The target is a DUF1934 domain-containing protein from Bhargavaea, and the sequence used here may represent one domain of it.

Target sequence: MNGGIQMNIPEEGRAVSIRLVTTVRQPGEKPFRNFIRAEGLLIEKAGRTYLSFEENGDGQEIRTMVRMGHEEGLIMRNGTVSMRLPLVPGEQREGRYGNGGVDLPLTVKTDSVRYEPGSAGRFSAAYDLLSGSETVGTYDVEFTYSEGKA

The binding site lay across a set of strands and their adjoining loops. The strands offered nonpolar and aromatic side chains such as Phe32, Met83, Tyr97, Leu104, Val136 and Tyr139, while the loops added polar and charged ones such as Gln26, Glu29, Lys30 and Asp58.

The binder was a 125-residue nanobody, numbered sequentially along its chain rather than by an antibody scheme.

Starting nanobody: QVQLVESGGGSVQAGGSLRLSCAASGNILSLLYVGWFRQGPGKEREGVASIFNFDGNRYYTDSVKGRFTISQDNAKNTIYLQMNSLKPEDTAMYFCAGRKSPGMGWLKPEKYDYWGRGTQVTVSS

This is the structural model for those sequences.
């Protein structure tokens, strides 16, 4: 007689420490590197594996969600920035960026993704972002995560 | 149209600090790049620091890394430049600038569309 009661199953997730290294390149310039450390979740859902973490600083609140795969990936950001980047090597996929002041349609040209799963794992991608004919940036990202404190 | 107004310039002895402010008349998030530029006596205007609002990355010219920090307060529509360990070589007119285009060139003055009048920074030996 449990007809009016529904049991909610807790979302699967394991606490992880996360390091994100972003390298941004422009022709004729030295590469720029940015480093972020965060605490977040490693989530397995519907046969897919995700990292979820918050990037907070400079008055910004952003939740980042990364689907990590061996042959493709997806980066999503929500908060003060809205962003969706499908990462499919060898393809040009539609992405988008918004921040409340600018909406920017994107083309995502992914060169590579690499996923090394585990309780301590790694996901990396190399891609170009374009808006129309203009290059927004050339990116290498590397997410490293470990269960417990890094 | 975006208007930018700098403040916080002045005279300081070497080793001192100053904080520049730049008030924007519109939403600074409508600018994909915001930044600080400077022009010293007899020199061309050069990039000092910028924020690419697309990815949040902050870029600095080599001569100011570790000493200067760019930041922004979106609620106040204001961009800041904290300048520490100032040197006489930092003496210049400092300009706040903004750019709507998404292209590359994060510290190239010719890529920026909106400019303030500038604020003078003078660093004595």
């Amino acid at each position: 007689m449990n007809g009016g009661i529904q049991m909610n199953i807790p979302e699967e997730g394991r606490a992880v420490s996360i390091r994100l290294v972003t390298t941004v390149r422009q022709p004729g310039e030295k590469p720029f590197r940015n480093f972020i450390r965060a605490e977040g979740l490693l989530i397995e859902k519907a046969g897919r594996t995700y990292l979820s973490f918050e990037e907070n600083g400079d008055g910004q609140e952003i939740r980042t969600m990364v689907r990590m795969g061996h042959e493709e990936g997806l980066i999503m950001r929500n908060g003060t920035v809205s962003m969706r980047l499908p990462l499919v090597p060898g393809e040009q996929r539609e992405g988008r960026y918004g921040n409340g002041g600018v909406d920017l349609p994107l083309t995502v040209k992914t060169d590579s993704v690499r996923y090394e799963p585990g309780s301590a794992g790694r996901f990396s991608a190399a891609y170009d972002l374009l808006s129309g004919s203009e290059t927004v940036g050339t990116y290498d990202v590397e997410f490293t995560y470990s269960e417990g404190k890094a | 149209q975006v208007q930018l107004v700098e403040s916080g310039g002045g005279s300081v002895q070497a080793g001192g600090s100053l904080r520049l402010s730049c008030a924007a008349s519109g939403n600074i998030l409508s600018l994909l790049y915001v930044g600080w530029f400077r022009q010293g006596p007899g020199k061309e205007r050069e990039g000092v620091a910028s924020i690419f609002n697309f990815d949040g990355n902050r870029y600095y010219t080599d001569s100011v890394k570790g000493r200067f920090t760019i930041s922004q307060d979106n609620a106040k529509n204001t961009i800041y430049l904290q300048m520490n360990s100032l040197k006489p070589e930092d003496t210049a007119m400092y300009f706040c600038a903004g750019r709507k285009s998404p292209g590359m060139g994060w510290l190239k003055p010719e890529k920026y569309d909106y400019w303030g009048r500038g604020t003078q920074v003078t660093v004595s030996s």

All the structures and binding effects described here were computed, and none was measured. Each mutant was built from the best design so far, called the parent, and compared with it.

The first mutant changed binder Asp55 to Phe in CDR2. The aspartate had rested against target Tyr139 and hydrogen-bonded to it. Predicted affinity decreased sharply, and the starting design remained the parent. Phe55 lay against target Ile75, Arg77 and Met83 instead, the nanobody shifted, and binder Asn53 lost its backbone hydrogen bond to target Tyr97. New nonpolar contact apparently could not repay the loss of a polar anchor.

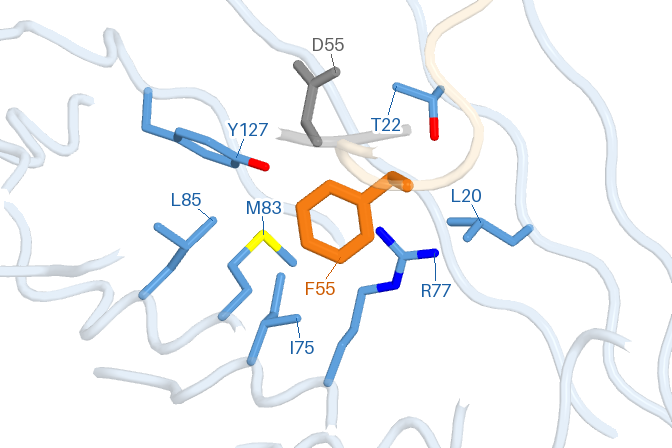
Asp55 to Phe near target Ile75, Arg77 and Met83, with the old binder laid onto the new pose, the old side chain gray, the new one orange and target residues blue. In every panel, a dashed line is a polar contact in that particular model; the description keeps to bonds found in a majority of the models.

Next came four binder mutations together: Gly56 to Leu and Arg58 to Lys in CDR2, and Met104 to Ile and Trp106 to Arg in CDR3. Gly56 had made no steady contact, and Arg58 had formed a salt bridge with target Asp58. Met104 had touched target Gln26, Pro27 and Thr135, and Trp106 target Gln26 and Phe32. The predicted effect was positive, and this mutant became the parent.

Leu56 reached target Gln60 and Val81, Lys58 kept the salt bridge, and Ile104 stayed against Gln26 and Pro27. Arg106 formed a salt bridge with target Glu29 and a hydrogen bond to the backbone of target Lys30, while binder Tyr33 gained a hydrogen bond to Gln26. Filling an empty spot and pairing opposite charges could both have helped, but no single mutation can be credited.

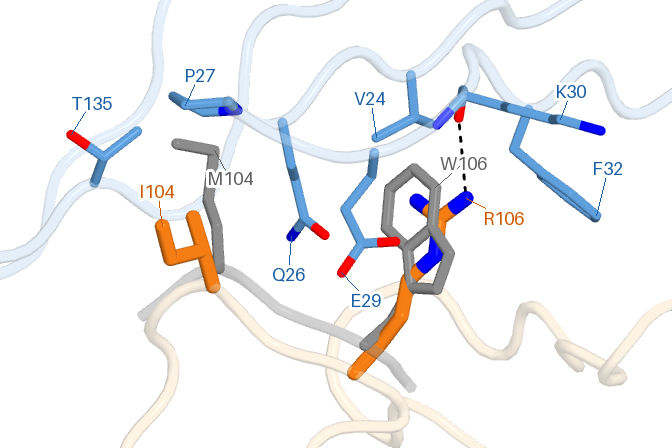
Met104 to Ile and Trp106 to Arg, with target Gln26, Pro27, Glu29, Lys30 and Phe32.

In CDR3, binder Pro102, which sat against target Leu104 and Val136, was then changed to Phe. Predicted affinity was lower. The ring kept both partners and added target Ser131, but binder Leu32 lost its contacts with target Tyr97 and Val102. The extra bulk may have disturbed the neighboring CDR1.

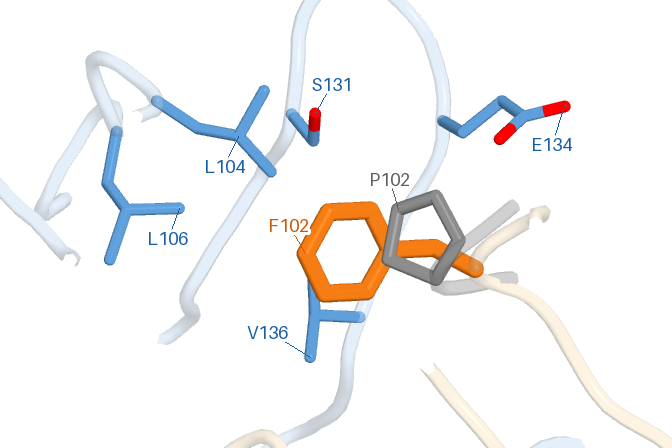
Pro102 to Phe, with target Leu104, Ser131 and Val136.

Binder Leu32, in CDR1, nestled among target Tyr97, Val102 and Leu104. Changing Leu32 to Phe decreased predicted affinity. Phe32 no longer touched Val102, and binder Pro102 lost target Leu104. A flat ring probably fitted this nonpolar patch less well than a branched side chain.

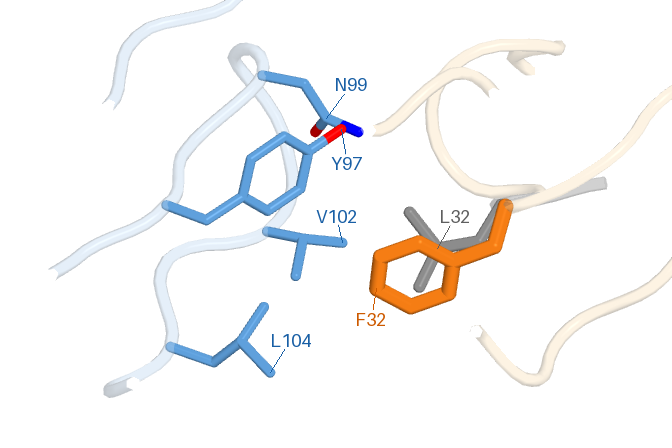
Leu32 to Phe, with target Tyr97, Val102 and Leu104.

Another mutant changed binder Leu32 to Arg, at the same patch of target Tyr97, Val102 and Leu104. The predicted effect was negative. Of those partners the arginine retained only Leu104, and new hydrogen bonds from CDR3 did not compensate. A long, charged side chain seemed a poor substitute for leucine's nonpolar shape.

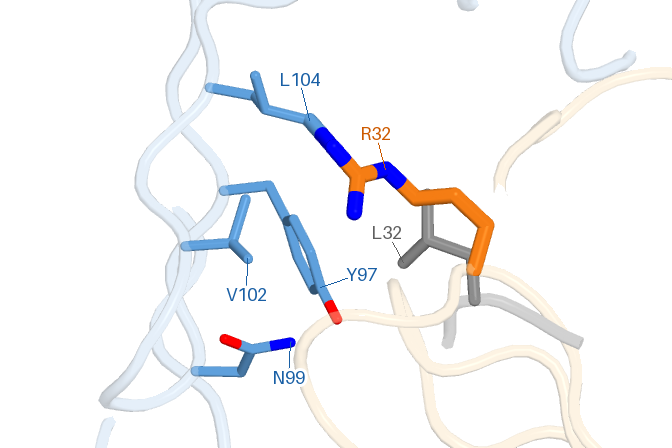
Leu32 to Arg, with target Tyr97, Val102 and Leu104.

Binder Gly105, in CDR3, only grazed target Glu29. With Gly105 changed to Leu, predicted affinity was much lower. The leucine found no steady partner, and binder Tyr33, Asp62 and Pro102 lost their respective links to target Gln26, Lys30 and Leu104. Glycine permits backbone conformations that other residues resist, so the loop may have depended on it for its shape.

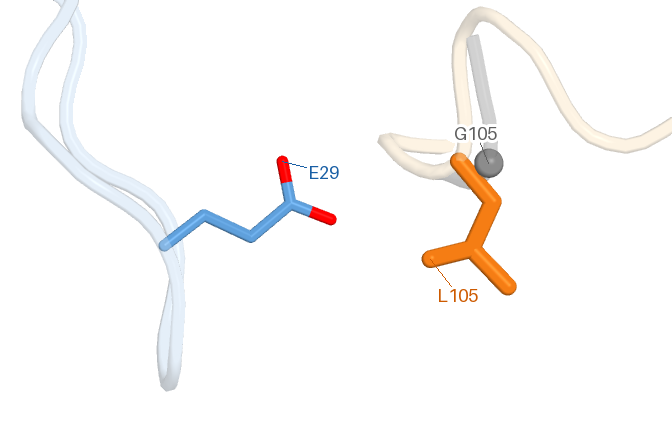
Gly105 to Leu, with target Glu29.

The following mutant combined binder Leu32 to Val, Asp55 to Lys, Leu56 to Asn and Asn57 to Ile. In the parent, these residues had met the target's Tyr97 patch, Tyr139, the Gln60 and Val81 pair, and Phe32, respectively. Predicted affinity fell steeply. Val32 and Asn56 made only faint contact, Lys55 hydrogen-bonded to target Tyr127 instead of Tyr139, and Ile57 touched target Phe32 and Asn34. Losing the reach of both leucines and reversing a charge were plausible costs, though they could not be separated.

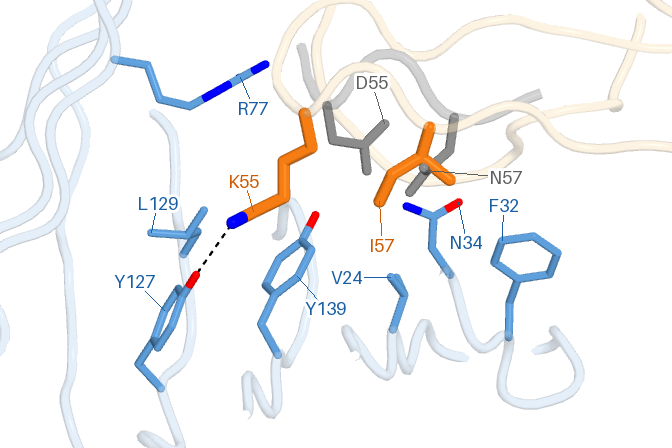
Asp55 to Lys and Asn57 to Ile, with target Phe32, Asn34, Tyr127 and Tyr139.

Binder Tyr33 to Ser, Pro102 to Ile, Gly103 to Tyr and Arg106 to Tyr were also tried together. Tyr33 had hydrogen-bonded to target Gln26, Pro102 had touched target Leu104 and Val136, the Gly103 backbone had bonded to target Glu134, and Arg106 had paired with target Glu29. The predicted effect was negative. Ser33 and Tyr103 had no steady partners, Ile102 kept only Val136, and Tyr106 just brushed target Val24 and Glu29. The loss of several polar links probably contributed.

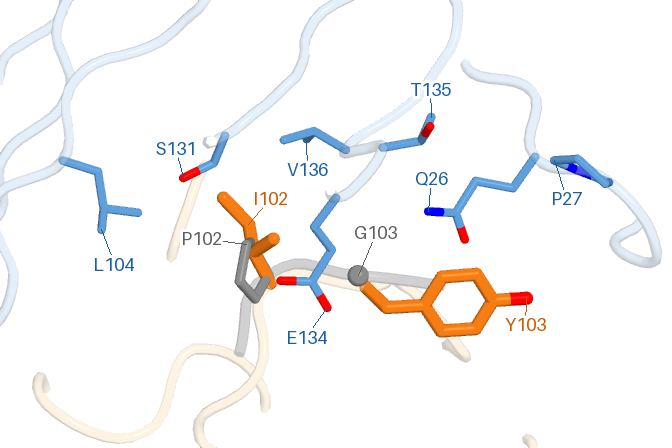
Pro102 to Ile and Gly103 to Tyr, with target Leu104, Glu134 and Val136.

A single mutation, binder Pro102 to Asn, revisited the residue lying against target Leu104 and Val136. Predicted affinity dropped by a large margin. Asn102 merely skimmed target Ser131 and the stretch from Glu134 to Val136. As with Phe and Ile at this position, binder Leu32 lost target Tyr97. Proline's compact, rigid ring likely supplied nonpolar contact while helping to position the loops.

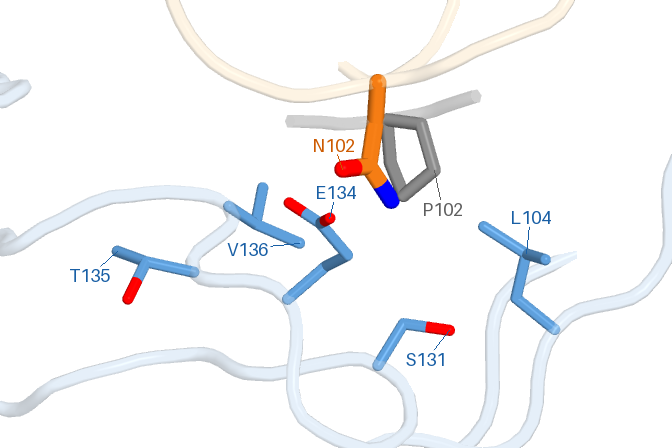
Pro102 to Asn, with target Leu104, Ser131, Glu134, Thr135 and Val136.

The next mutant carried binder Leu32 to Phe, Asn53 to Gln, Phe54 to Leu and Asp55 to Asn. Leu32 and the Asn53 backbone had both engaged target Tyr97, and Asp55 had bonded to target Tyr139. Phe54 had lain among target Met83, Tyr97, Leu106, Leu129 and Val136. The predicted effect was strongly negative. Gln53 preserved the backbone bond, but binder Phe32 again missed target Val102, Leu54 touched only Met83 and Tyr97, and Asn55 lost the hydrogen bond. Only Leu32 to Phe had already been unfavorable alone, so the other mutations could not be judged individually.

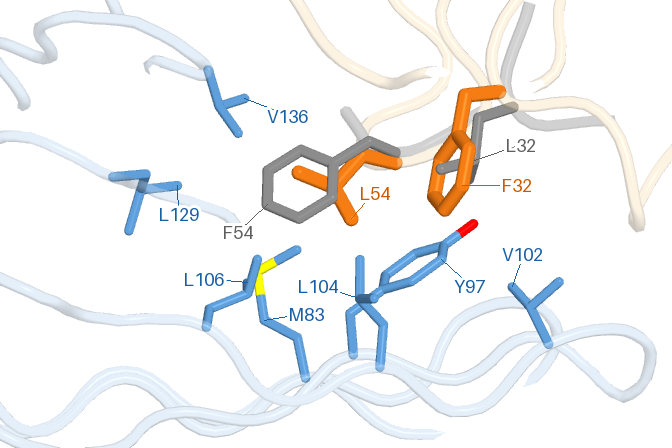
Phe54 to Leu and Leu32 to Phe, with target Met83, Tyr97, Val102, Leu104 and Leu106.

Another combination was binder Ser30 to Arg, Asp55 to Asn, Tyr59 to His and Ile104 to Met. Ser30 had lightly touched target Gly101 and Val102, and Asp55 had bonded to target Tyr139. Tyr59 had leaned on target Phe32, and Ile104 on target Gln26 and Pro27. Predicted affinity was far lower. Arg30 lay along target Asn99 to Gly101 and Asn55 kept the Tyr139 bond, but His59 left Phe32 and Met104 retained only Pro27. The nanobody moved, breaking its hydrogen bonds to target Gln26 and Tyr97, which may have outweighed the added contact.

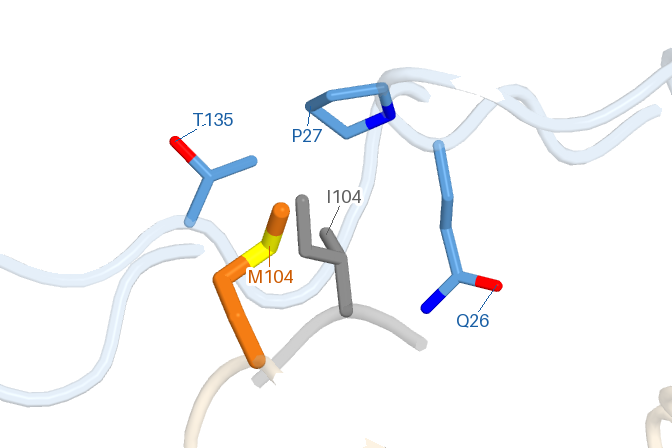
Ile104 to Met, with target Gln26, Pro27 and Thr135.

In CDR1, binder Asn27, which had marginal contact with target Gly100 and Gly101, was changed to Tyr. Predicted affinity was essentially unchanged. The ring settled against both glycines, while binder Gly103 lost its bond to target Glu134. Covering this loop seemed to offer little.

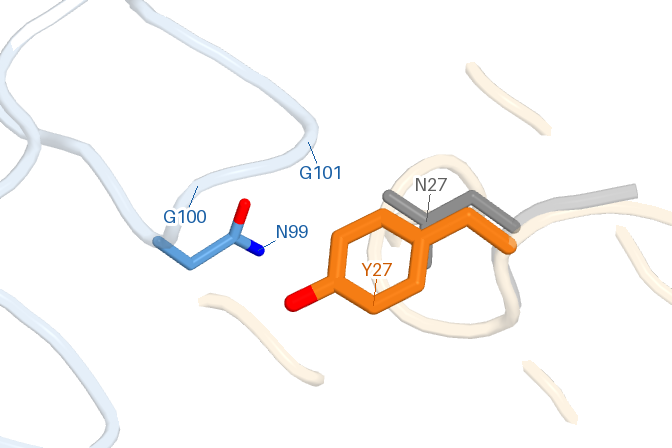
Asn27 to Tyr, with target Asn99, Gly100 and Gly101.

Binder Gly103, whose backbone hydrogen-bonded to target Glu134, was then changed to His. The predicted effect was neutral. His103 bonded to Glu134 and to the backbone of target Ser131. Binder Lys108 gained a salt bridge to target Glu29 as binder Asp62 lost its own to target Lys30, so gains and losses may have cancelled.

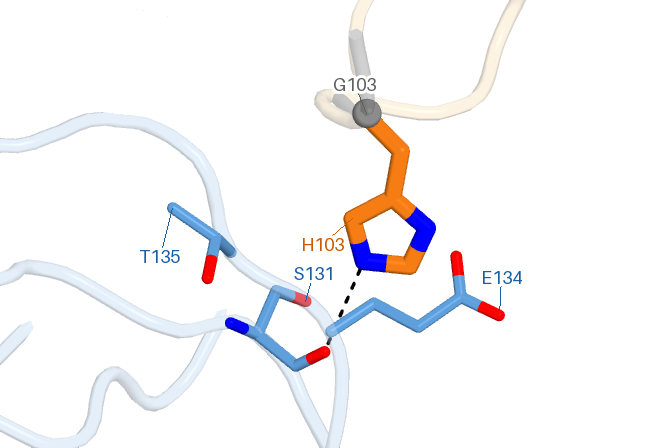
Gly103 to His, with target Ser131, Glu134 and Thr135.

Changing binder Gly103 to Thr, at the same contact with target Glu134, left predicted affinity about level. Thr103 rested against Glu134 without a hydrogen bond, and the same exchange of salt bridges occurred. The identity of this polar side chain appeared to matter little.

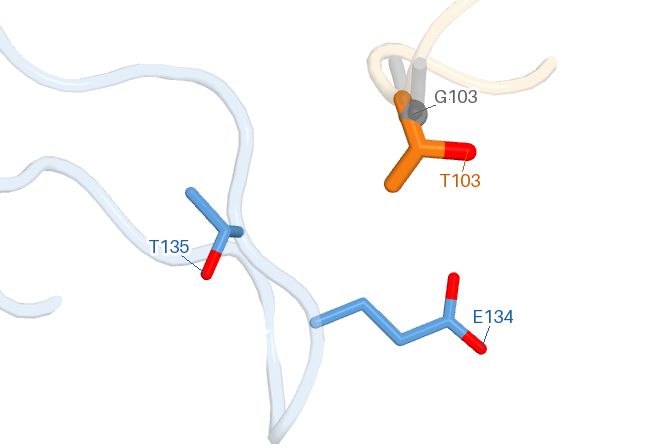
Gly103 to Thr, with target Glu134 and Thr135.

Binder Phe54 to Leu was next made alone, replacing the ring that lay among target Met83, Tyr97, Leu106, Leu129 and Val136. Predicted affinity increased, and the mutant became the parent. Leu54 kept Met83, Tyr97 and Leu106 but gave up the others. Meanwhile binder Asp55 came to rest against target Tyr139, and binder Arg106 bonded to target Gln26. The smaller side chain may have let its neighbors seat better, although the contacts did not fully explain the gain. The earlier combination containing this mutation had hidden its benefit.

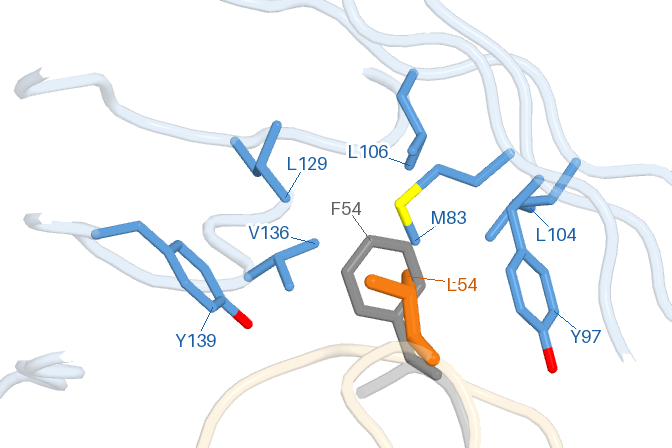
Phe54 to Leu, with target Met83, Tyr97, Leu106, Leu129, Val136 and Tyr139.

On that parent, binder Asn57, which touched target Phe32, was changed to Phe. Predicted affinity was higher, so this mutation was also carried forward. The ring spread across target Thr22, Val24, Phe32 and Asn34, although binder Leu56 lost a contact with target Ile62 and binder Arg106 its bond to target Gln26. A broad aromatic side chain probably covered this partly nonpolar strand surface better than a small amide.

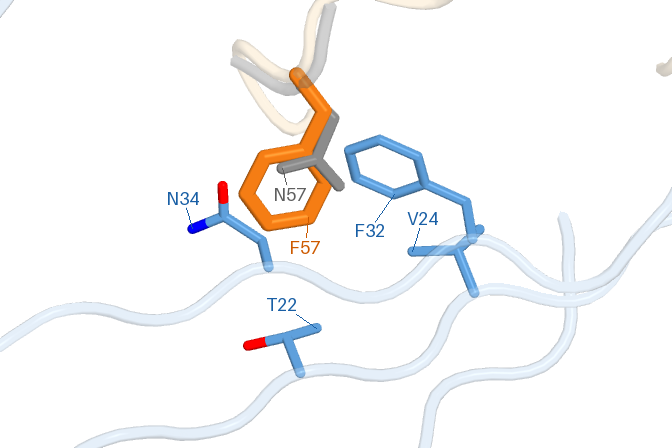
Asn57 to Phe, with target Thr22, Val24, Phe32 and Asn34.

In CDR1, binder Leu29 touched target Asn99 and hydrogen-bonded to it through its own backbone. Changing Leu29 to Gln made no appreciable difference to predicted affinity, and the parent was retained. Gln29 kept that bond and added one to the Asn99 backbone, probably an even trade for leucine's packing.

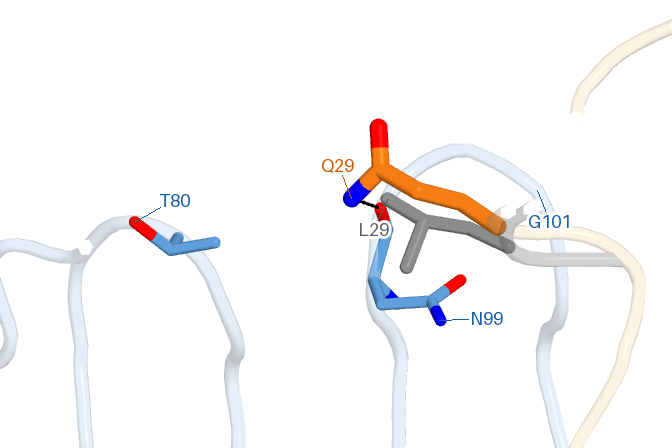
Leu29 to Gln, with target Thr80, Asn99 and Gly101.

The best design overall therefore carried Phe54 to Leu, Gly56 to Leu, Asn57 to Phe, Arg58 to Lys, Met104 to Ile and Trp106 to Arg. Its predicted affinity was far higher than that of the starting nanobody, and its interface was modelled with confidence.

Final nanobody: QVQLVESGGGSVQAGGSLRLSCAASGNILSLLYVGWFRQGPGKEREGVASIFNLDLFKYYTDSVKGRFTISQDNAKNTIYLQMNSLKPEDTAMYFCAGRKSPGIGRLKPEKYDYWGRGTQVTVSS

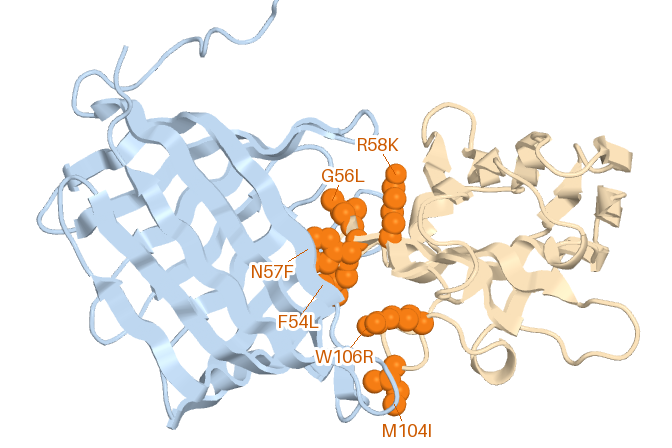
The whole final complex, with the target pale blue, the binder pale orange and the side chains that differ from the start shown as orange spheres.

Against this target, the predictions favored nonpolar side chains of well-matched size on the strands. These were binder Leu32 at target Tyr97 and Val102, binder Leu54 at target Met83, Tyr97 and Leu106, binder Pro102 at target Leu104 and Val136, and the larger binder Phe57 across target Thr22, Val24, Phe32 and Asn34. Binder Leu56 beside target Val81 and Ile104 beside target Pro27 also belonged to the favored design, though neither was isolated.

Around that core, the preferred models kept polar partners: binder Asp55 for target Tyr139, Tyr33 for target Gln26, the Asn53 backbone for target Tyr97, and Asp62 for target Lys30. Positive side chains at binder positions 58 and 106 faced target Asp58 and Glu29. The predictions argued against aromatic or charged replacements for binder Leu32, a bulky nonpolar ring in place of Asp55, and giving up Pro102 or Gly105. Extra contacts from binder positions 27, 29 and 103 brought no predicted gain.